How does a protein grip a surface where greasy side chains sit beside polar and charged ones? Leucines need covering, while glutamines and glutamates need partners to replace the water they lose. That is the problem posed by a helical patch on our target, a response regulator from Lactobacillaceae.

Target sequence: MLNVMIVDDEYMLLRGYRKIIDWAALGLEIKITEQNPLTALLQLQETPIDILISDMNMPELDGPSFVAQAKEIQPEMALIVISGYSDFDYVKAGLKQGAVNYLKKPVDTDELVEALQSAIKHIEKQKNYQQMADLAMQAQTRALLQSTDTQNGKNLMQKL

The binder is a nanobody, with CDR loops on a supporting framework. Its starting sequence: DVQLQASGGGSVQAGGSLRLSCVASQNLSPNVIGGWYRQVPGSQRERVALIIGDATLYAGSVEGRFTISRDNAKNSIYLQMNNLKPEDSAVYYCRAGPRNAYWGQGTQVTVSS

Predicted starting complex, target first:
């Protein structure tokens, strides 16, 4: 099960998201719904989240500042942004933080499912890249260990 | 770099109170996460309390007994510990920051039954 956090200052929207799709059928669990972005940042300190769904227009901490701090706490989260079209700066901030999808309010069920499926694929792609990077690191480390104590070994270690 | 100095630990009887202080070497933004963690030898460090702005989060074992606060003018984060229990005995560490936090050195709290 992948963990989902949904942050939106509108309580009725948070309740509505639970009802409009079958999260368990997608392999997802809504771990946290939160109206206050400052409280959400504290919860991210202790609770692993795979997918963050965030509104960008919130009163206590604006969405761009929130998503930036959230990604600093857990950099590997897939980010889905929810906002209106007229909020160009919010779209731009989401892209800066690597948002995998942008949803326009009011959120359509099919669009939400597609965004979630894209986030799941993004998470799997990141795992594959990390696995390939680890294999490349092992190969470079093996080459260094096979070399004599030379400048080539020092240069390889600096690249790592 | 920010340095954190923790103080206020000591020995008390069960039911007693202590107040821990954590002073930062630099002025921290109100939107920097502050907190207190504790560690018993042989165990992992556990969260006690966190604060950012007006938002707080407590471990269930300390809720109602401990209060975290901050004084931005003094660059300080406090932990008021009331109704202390022997299970609260640990080294207490303060922290500031999101993922790559700055940590203070520990201050020992010992609660006698």
């Amino acid at each position: 099960m992948l963990n989902v956090m949904i942050v939106d200052d509108e309580y009725m929207l948070l309740r509505g998201y639970r009802k409009i799709i079958d999260w368990a059928a997608l392999g997802l669990e809504i771990k946290i719904t939160e109206q206050n972005p400052l409280t959400a940042l504290l919860q991210l300190q202790e609770t692993p989240i795979d997918i963050l769904i965030s509104d960008m227009n919130m009163p206590e901490l604006d969405g761009p500042s929130f998503v930036a701090q959230a990604k600093e706490i857990q950099p590997e989260m897939a980010l889905i942004v929810i906002s209106g079209y007229s909020d160009f700066d919010y779209v731009k901030a989401g892209l800066k933080q690597g948002a995998v999808n942008y949803l326009k309010k009011p959120v359509d069920t099919d669009e939400l499912v597609e965004a979630l499926q894209s986030a799941i694929k993004h998470i799997e792609k990141q795992k594959n890249y990390q696995q390939m990077a680890d294999l490349a690191m092992q190969a470079q480390t093996r080459a260094l260990l096979q070399s004599t104590d030379t400048q080539n070994g020092k240069n390889l270690m600096q690249k790592l | 770099d920010v340095q954190l100095q923790a103080s206020g630990g000591g020995s008390v009887q069960a039911g007693g109170s202590l107040r821990l202080s954590c002073v930062a070497s630099q002025n921290l933004s109100p939107n920097v996460i502050g907190g207190w963690y504790r560690q018993v030898p042989g165990s992992q460090r556990e969260r006690v309390a966190l604060i950012i702005g007006d938002a707080t989060l407590y471990a269930g074992s300390v809720e109602g007994r401990f209060t975290i606060s901050r004084d931005n003018a003094k660059n300080s984060i406090y932990l008021q510990m009331n109704n202390l229990k022997p299970e609260d005995s640990a080294v207490y560490y303060c922290r500031a920051g999101p993922r790559n936090a700055y940590w203070g050195q520990g201050t020992q709290v010992t609660v006698s039954s």

Numbering runs sequentially along each chain, without an antibody scheme. Nothing here is measured in a lab: every structure and outcome is computed by a prediction model. Each mutant is made from the best design so far, is compared with it, and replaces it only by doing better.

## Positions 95 and 97

Problem: With Arg95→Lys and Gly97→Val in CDR3, is the binder predicted to become less sticky toward the target?

Solution: Yes, much less sticky. Arg95 hydrogen-bonds to target Gln45, while Gly97 has no steady contact. The mutant has no reliable pose, so we cannot trace the damage. Valine may restrict a backbone that needs glycine's freedom, but either mutation could be responsible.

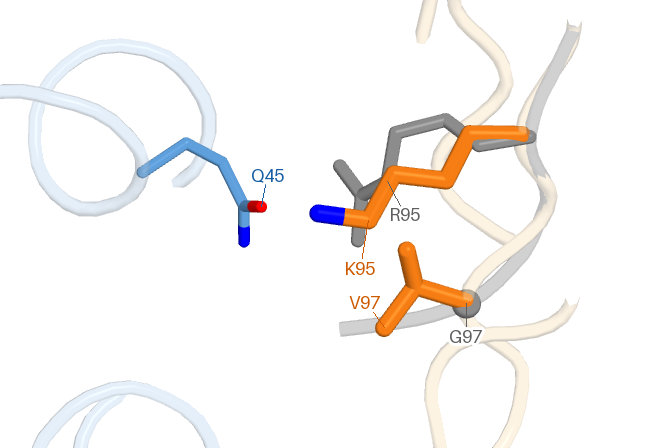
Arg95→Lys and Gly97→Val laid onto the earlier pose near target Gln45, with old side chains gray, new ones orange and target residues blue. Dashes in these pictures mark polar contacts in a single prediction; the text counts only contacts that most of the models share.

## Position 31

Problem: Is predicted binding tighter or looser after Asn31→Gly in CDR1?

Solution: Neither, really. Asn31 only grazes target Leu38, Leu61 and Gln69, and glycine still grazes Gln69, so this side chain seems to contribute little. Binder Pro98 also loses its backbone hydrogen bond to target Gln45, without evident cost. We keep the starting design.

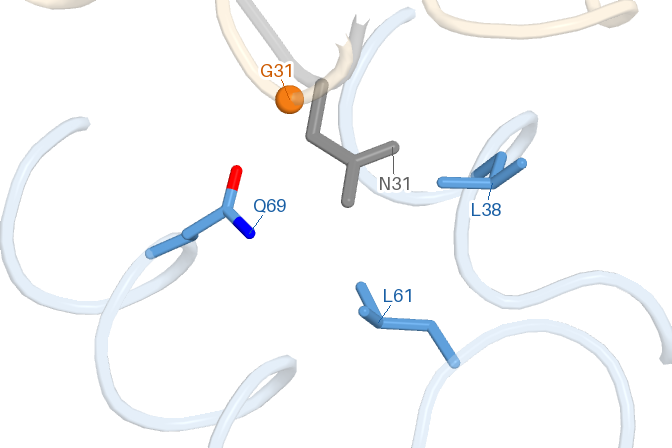
Asn31→Gly with target Leu38, Leu61 and Gln69.

## Position 95

Problem: If we introduce Arg95→Ser in CDR3, does predicted binding go down?

Solution: No, it goes up. Serine gives up arginine's hydrogen bond to target Gln45, and binder Pro98 loses its own. In exchange, the backbones of binder Gly97 and Arg99 bond to Gln45, and binder Leu50 reaches target Glu46. Removing a long side chain plausibly lets the loop settle around the glutamine. This becomes the best design so far.

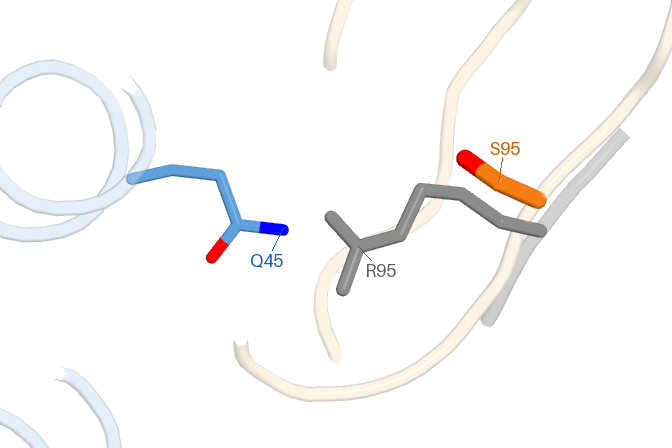
Arg95→Ser with target Gln45.

## Positions 31, 57 and 97

Problem: After Asn31→Pro, Leu57→Tyr and Gly97→Leu, one in each CDR, how well should this binder bind?

Solution: Probably far less well, and the model cannot place it with confidence. Asn31 is peripheral, but Leu57 rests on target Leu42 and Gly97 bonds to target Gln45. Tyrosine could crowd the first contact, or leucine distort the second; we cannot tell which.

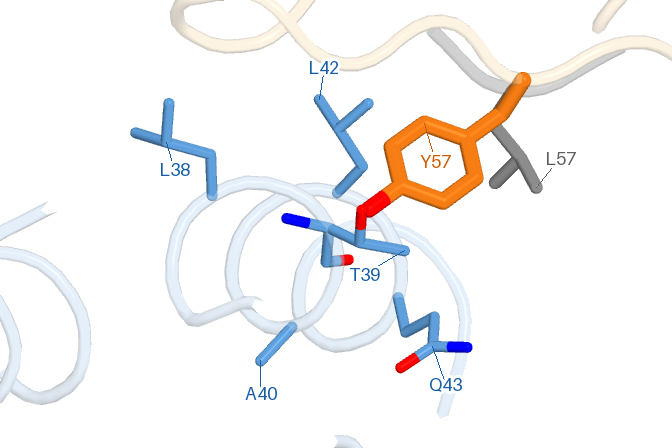
Leu57→Tyr laid onto the earlier pose, with target Leu38, Thr39, Leu42 and Gln43.

## Positions 52 and 53

Problem: Are Ile52→Asn and Gly53→Asp in CDR2 likely to strengthen binding?

Solution: No, they are predicted to be neutral, and we leave them behind. Ile52 lies against target Leu38 and Leu42. Asparagine keeps the Leu42 contact and hydrogen-bonds to Leu38's backbone, perhaps repaying the lost packing. Asp53 just brushes Leu38, where glycine had no steady contact.

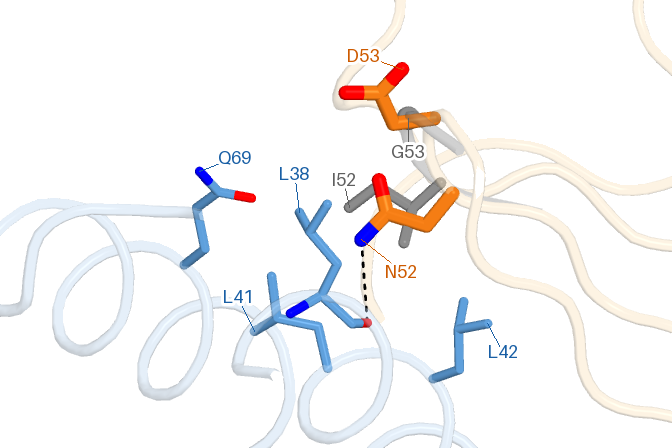
Ile52→Asn and Gly53→Asp with target Leu38, Leu41, Leu42 and Gln69.

## Position 100

Problem: If the binder carried Asn100→Arg in CDR3, would its predicted binding get stronger?

Solution: No, it would weaken sharply, with no dependable pose left. Asn100 hydrogen-bonds to target Gln45. Arginine can donate hydrogen bonds too, but it is longer, charged and unable to accept them through its side chain, so it probably cannot stand in for the compact amide.

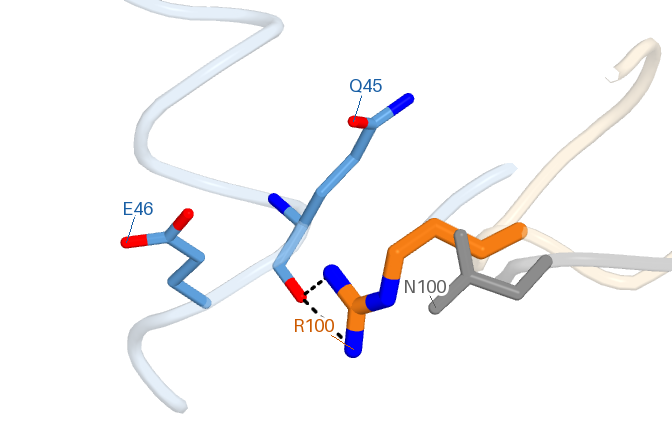
Asn100→Arg with target Gln45 and Glu46.

## Positions 31, 50 and 54

Problem: With Asn31→Ile in CDR1, plus Leu50→His and Asp54→Gly in CDR2, is the binder expected to become less sticky?

Solution: Yes, less sticky. Leu50 meets target Leu42, Gln45 and Glu46; histidine loses Glu46. Positions 31 and 54 remain marginal, and binder Ile33 gains target Leu41. A rigid, polar ring may sit poorly against Leu42, though this mutant does not isolate it.

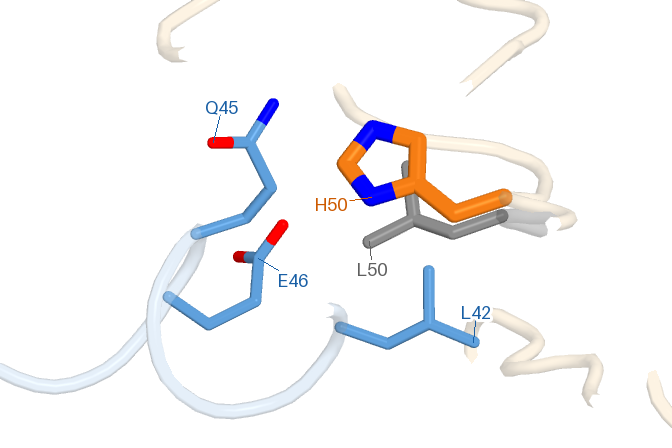
Leu50→His with target Leu42, Gln45 and Glu46.

## Positions 50, 54 and 97

Problem: Does the model give tighter or looser binding after Leu50→Arg and Asp54→Leu in CDR2, with Gly97→Leu in CDR3?

Solution: Far looser, with no credible pose. Asp54 hardly reaches target Leu38, so suspicion falls on the others. Arginine puts bulk and charge where Leu50 covers target Leu42, and Gly97, whose backbone holds target Gln45, is again replaced.

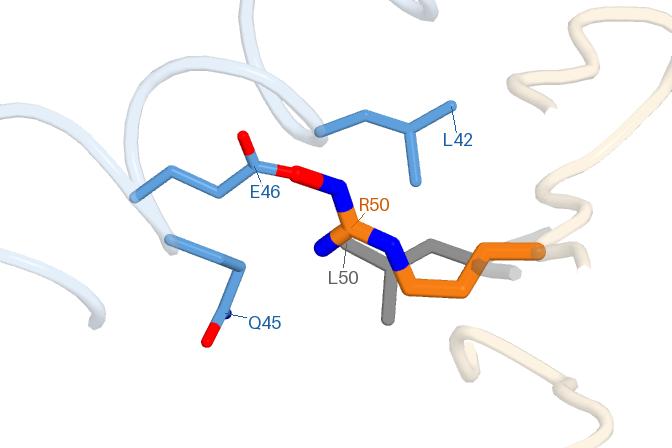
Leu50→Arg with target Leu42, Gln45 and Glu46.

## Positions 52 and 98

Problem: If we introduce Ile52→Leu in CDR2 and Pro98→Ser in CDR3, does computed binding drop?

Solution: No, it rises. Leucine keeps isoleucine's contacts with target Leu38 and Leu42 and adds Leu41, perhaps because it branches farther from the backbone. Serine lies against target Glu72, where proline met both Glu72 and Ile73. The wider hydrophobic contact is a tempting explanation, but the credit belongs to the pair, which we carry forward.

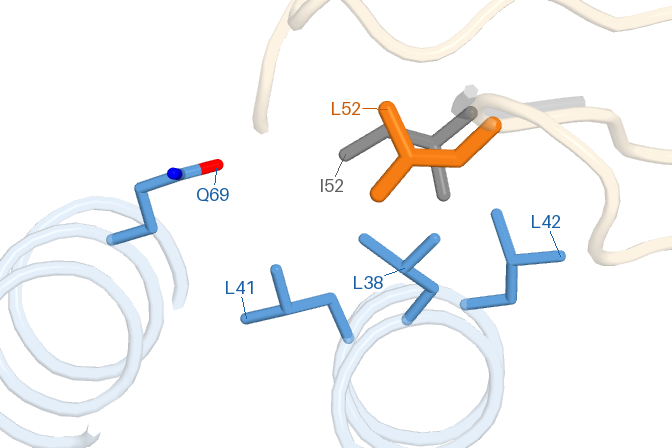
Ile52→Leu with target Leu38, Leu41, Leu42 and Gln69.

## Positions 31, 34 and 50

Problem: After Asn31→Leu and Gly34→Met in CDR1, with Leu50→Ala in CDR2, how well should this binder bind?

Solution: Probably better than before, so we keep all three. Leu31 stays peripheral, and position 34 still has no steady target contact. Ala50 retains target Leu42 but releases Gln45 and Glu46.

The neighbours rearrange. Binder Arg47, in the framework, now hydrogen-bonds to Gln45 and the backbone of Leu42, and binder Leu57 gains target Thr39. Binder Tyr37 loses a hydrogen bond to Glu46, while binder Arg99 loses its backbone bond to Gln45 and its contact with target Ile73. Alanine may make room for Arg47, though no mutation is tested alone here.

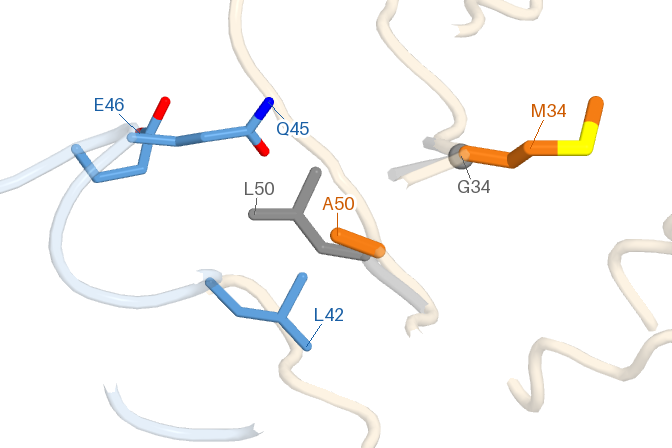
Leu50→Ala and Gly34→Met with target Leu42, Gln45 and Glu46.

## Positions 33, 52 and 99

Problem: Are Ile33→Val, Leu52→His and Arg99→Gly, one per CDR, likely to strengthen binding?

Solution: No, they probably weaken it severely, and the pose becomes uncertain. Ile33 and Leu52 both cover target Leu41 and Leu42, and Arg99 leans on target Glu72. Shortening the first, giving the second a polar ring and stripping the third could each cost packing.

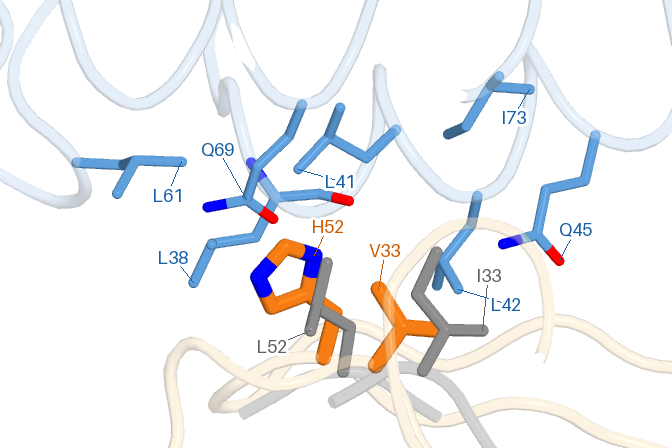
Leu52→His and Ile33→Val with target Leu38, Leu41, Leu42 and Gln45.

## Positions 55, 97 and 98

Problem: If the binder carried Ala55→Met in CDR2, with Gly97→Ser and Ser98→Glu in CDR3, would modelled binding get stronger?

Solution: No, it would be far weaker, with no trustworthy pose. Ala55 sits against target Leu38. By now Gly97 and Ser98 both bond to target Gln45 through their backbones, and Ser98 also hydrogen-bonds to target Glu72, which a glutamate might repel. Every Gly97 replacement so far accompanies a collapse, though always alongside other mutations.

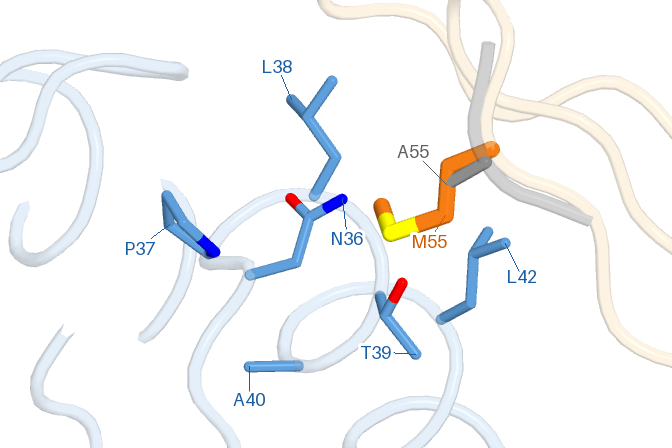
Ala55→Met laid onto the earlier pose, with target Pro37, Leu38 and Thr39.

## Positions 55 and 57

Problem: With Ala55→Met and Leu57→Asn in CDR2, is the binder predicted to become less sticky?

Solution: Yes, less sticky. Methionine reaches beyond target Leu38 to Pro37 and Glu60. Asparagine keeps target Leu42, adds Leu38 and hydrogen-bonds to Thr39, but loses leucine's contact with Gln43. Binder Ile33 trades Leu42 and Gln45 for Leu38, and binder Arg47 touches Leu42 without bonding to its backbone. New contacts at the edge seem not to repay a disturbed centre.

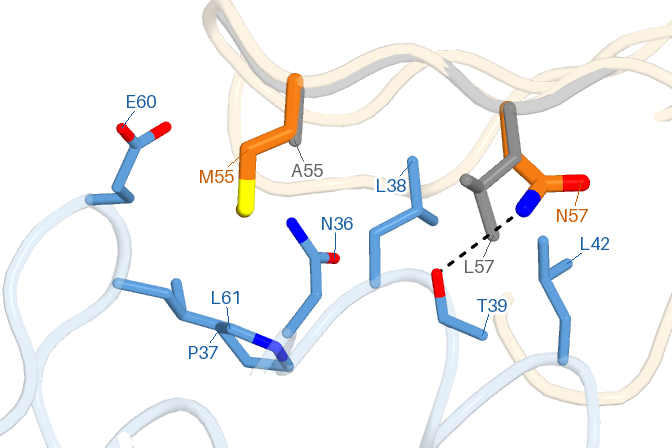
Ala55→Met and Leu57→Asn, the old binder laid onto the new pose, with target Pro37, Leu38, Thr39, Leu42 and Glu60.

## Position 50

Problem: Should we expect tighter or looser binding after Ala50→Gly in CDR2?

Solution: Neither, really, so alanine stays. Its methyl group rests on target Leu42, which glycine only skims. That contact appears dispensable, consistent with this position mainly needing to leave room.

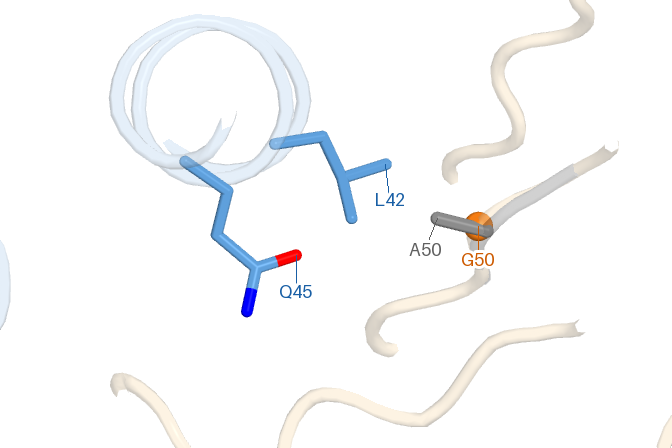
Ala50→Gly with target Leu42 and Gln45.

## Position 98

Problem: If we introduce Ser98→Phe in CDR3, does predicted binding go down?

Solution: Yes, it drops. Phenylalanine keeps the backbone bond to target Gln45 and the contact with Ile73, and adds Gln69. But serine's hydrogen bond to target Glu72 disappears, and binder Ala50 comes off target Leu42. The ring may be too bulky to seat well.

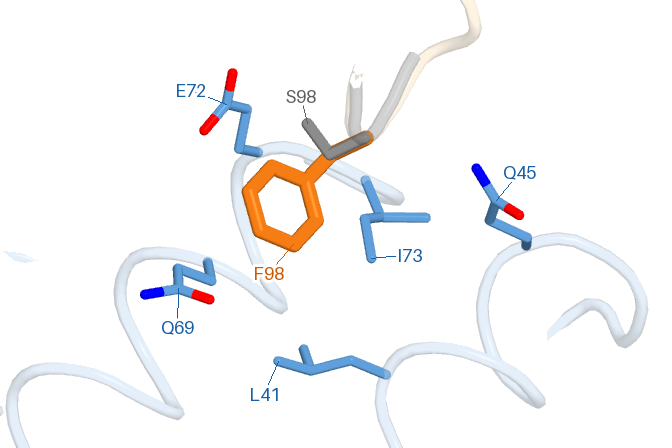
Ser98→Phe with target Gln45, Gln69, Glu72 and Ile73.

## Positions 98 and 99

Problem: After Ser98→Leu and Arg99→Lys in CDR3, how well should this binder bind?

Solution: Probably about as well as before, so neither is kept. Leucine also forfeits the hydrogen bond to target Glu72, yet rests against it, Gln69 and Ile73, with the backbone bond to Gln45 intact. Lysine leans on Glu72 as arginine does. Packing can apparently replace serine's hydrogen bond.

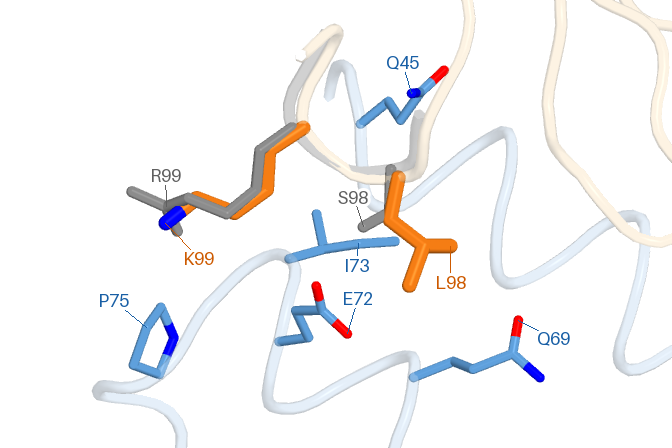
Ser98→Leu and Arg99→Lys with target Gln45, Gln69, Glu72 and Ile73.

## Positions 52 and 57

Problem: Are Leu52→Ala and Leu57→Asp in CDR2 likely to strengthen binding?

Solution: No, they probably weaken it greatly. Ala52 loses target Leu38 and Leu41, and Asp57 loses target Thr39 and Gln43, leaving each with only Leu42. The pose shifts, binder Ala50 leaves Leu42, and binder Gly97 loses its bond to target Gln45. Less hydrophobic cover and a charge beside Leu42 could both contribute.

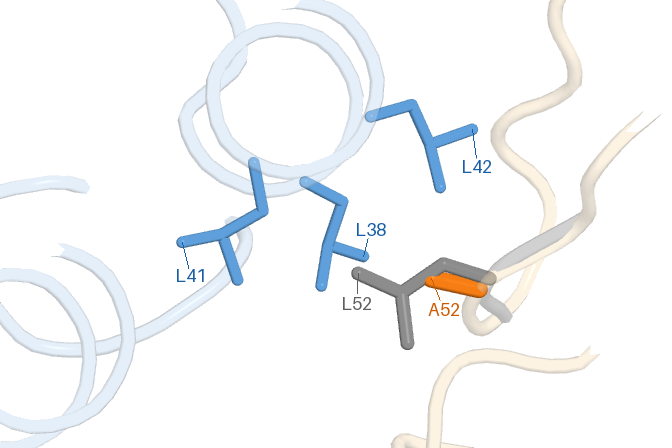
Leu52→Ala with target Leu38, Leu41 and Leu42.

## What the target asks for

The best design overall carries Asn31→Leu, Gly34→Met, Leu50→Ala, Ile52→Leu, Arg95→Ser and Pro98→Ser. It has a confidently modelled interface and is predicted to bind far better than the start.

Final sequence: DVQLQASGGGSVQAGGSLRLSCVASQNLSPLVIMGWYRQVPGSQRERVAAILGDATLYAGSVEGRFTISRDNAKNSIYLQMNNLKPEDSAVYYCSAGSRNAYWGQGTQVTVSS

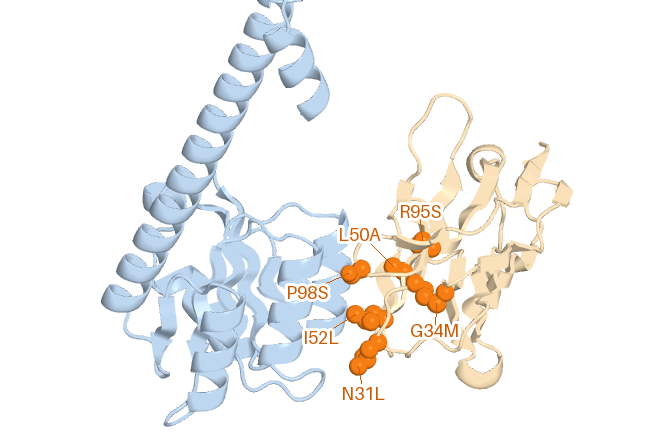
The whole final complex, with the target pale blue, the binder pale orange and side chains that differ from the start as orange spheres.

The predictions favor aliphatic cover over target Leu38, Leu41 and Leu42, supplied by binder Ile33, Leu52 and Leu57, with a small Ala55 alongside. Position 52 tolerates asparagine that bonds to the target backbone, while mutants with alanine or histidine there fare badly.

Around target Gln45, they favor hydrogen bonds and room to form them: binder Arg47, the backbones of Gly97 and Ser98, serine at 95, and alanine or glycine at 50. Near target Glu72 and Ile73, serine or leucine suits binder position 98, with arginine or lysine at 99.

They disfavor phenylalanine at binder position 98 and arginine at 100. Less certainly, since these mutations never come alone, they argue against replacing Gly97 or Leu57, methionine at 55, glutamate at 98, and histidine or arginine at 50.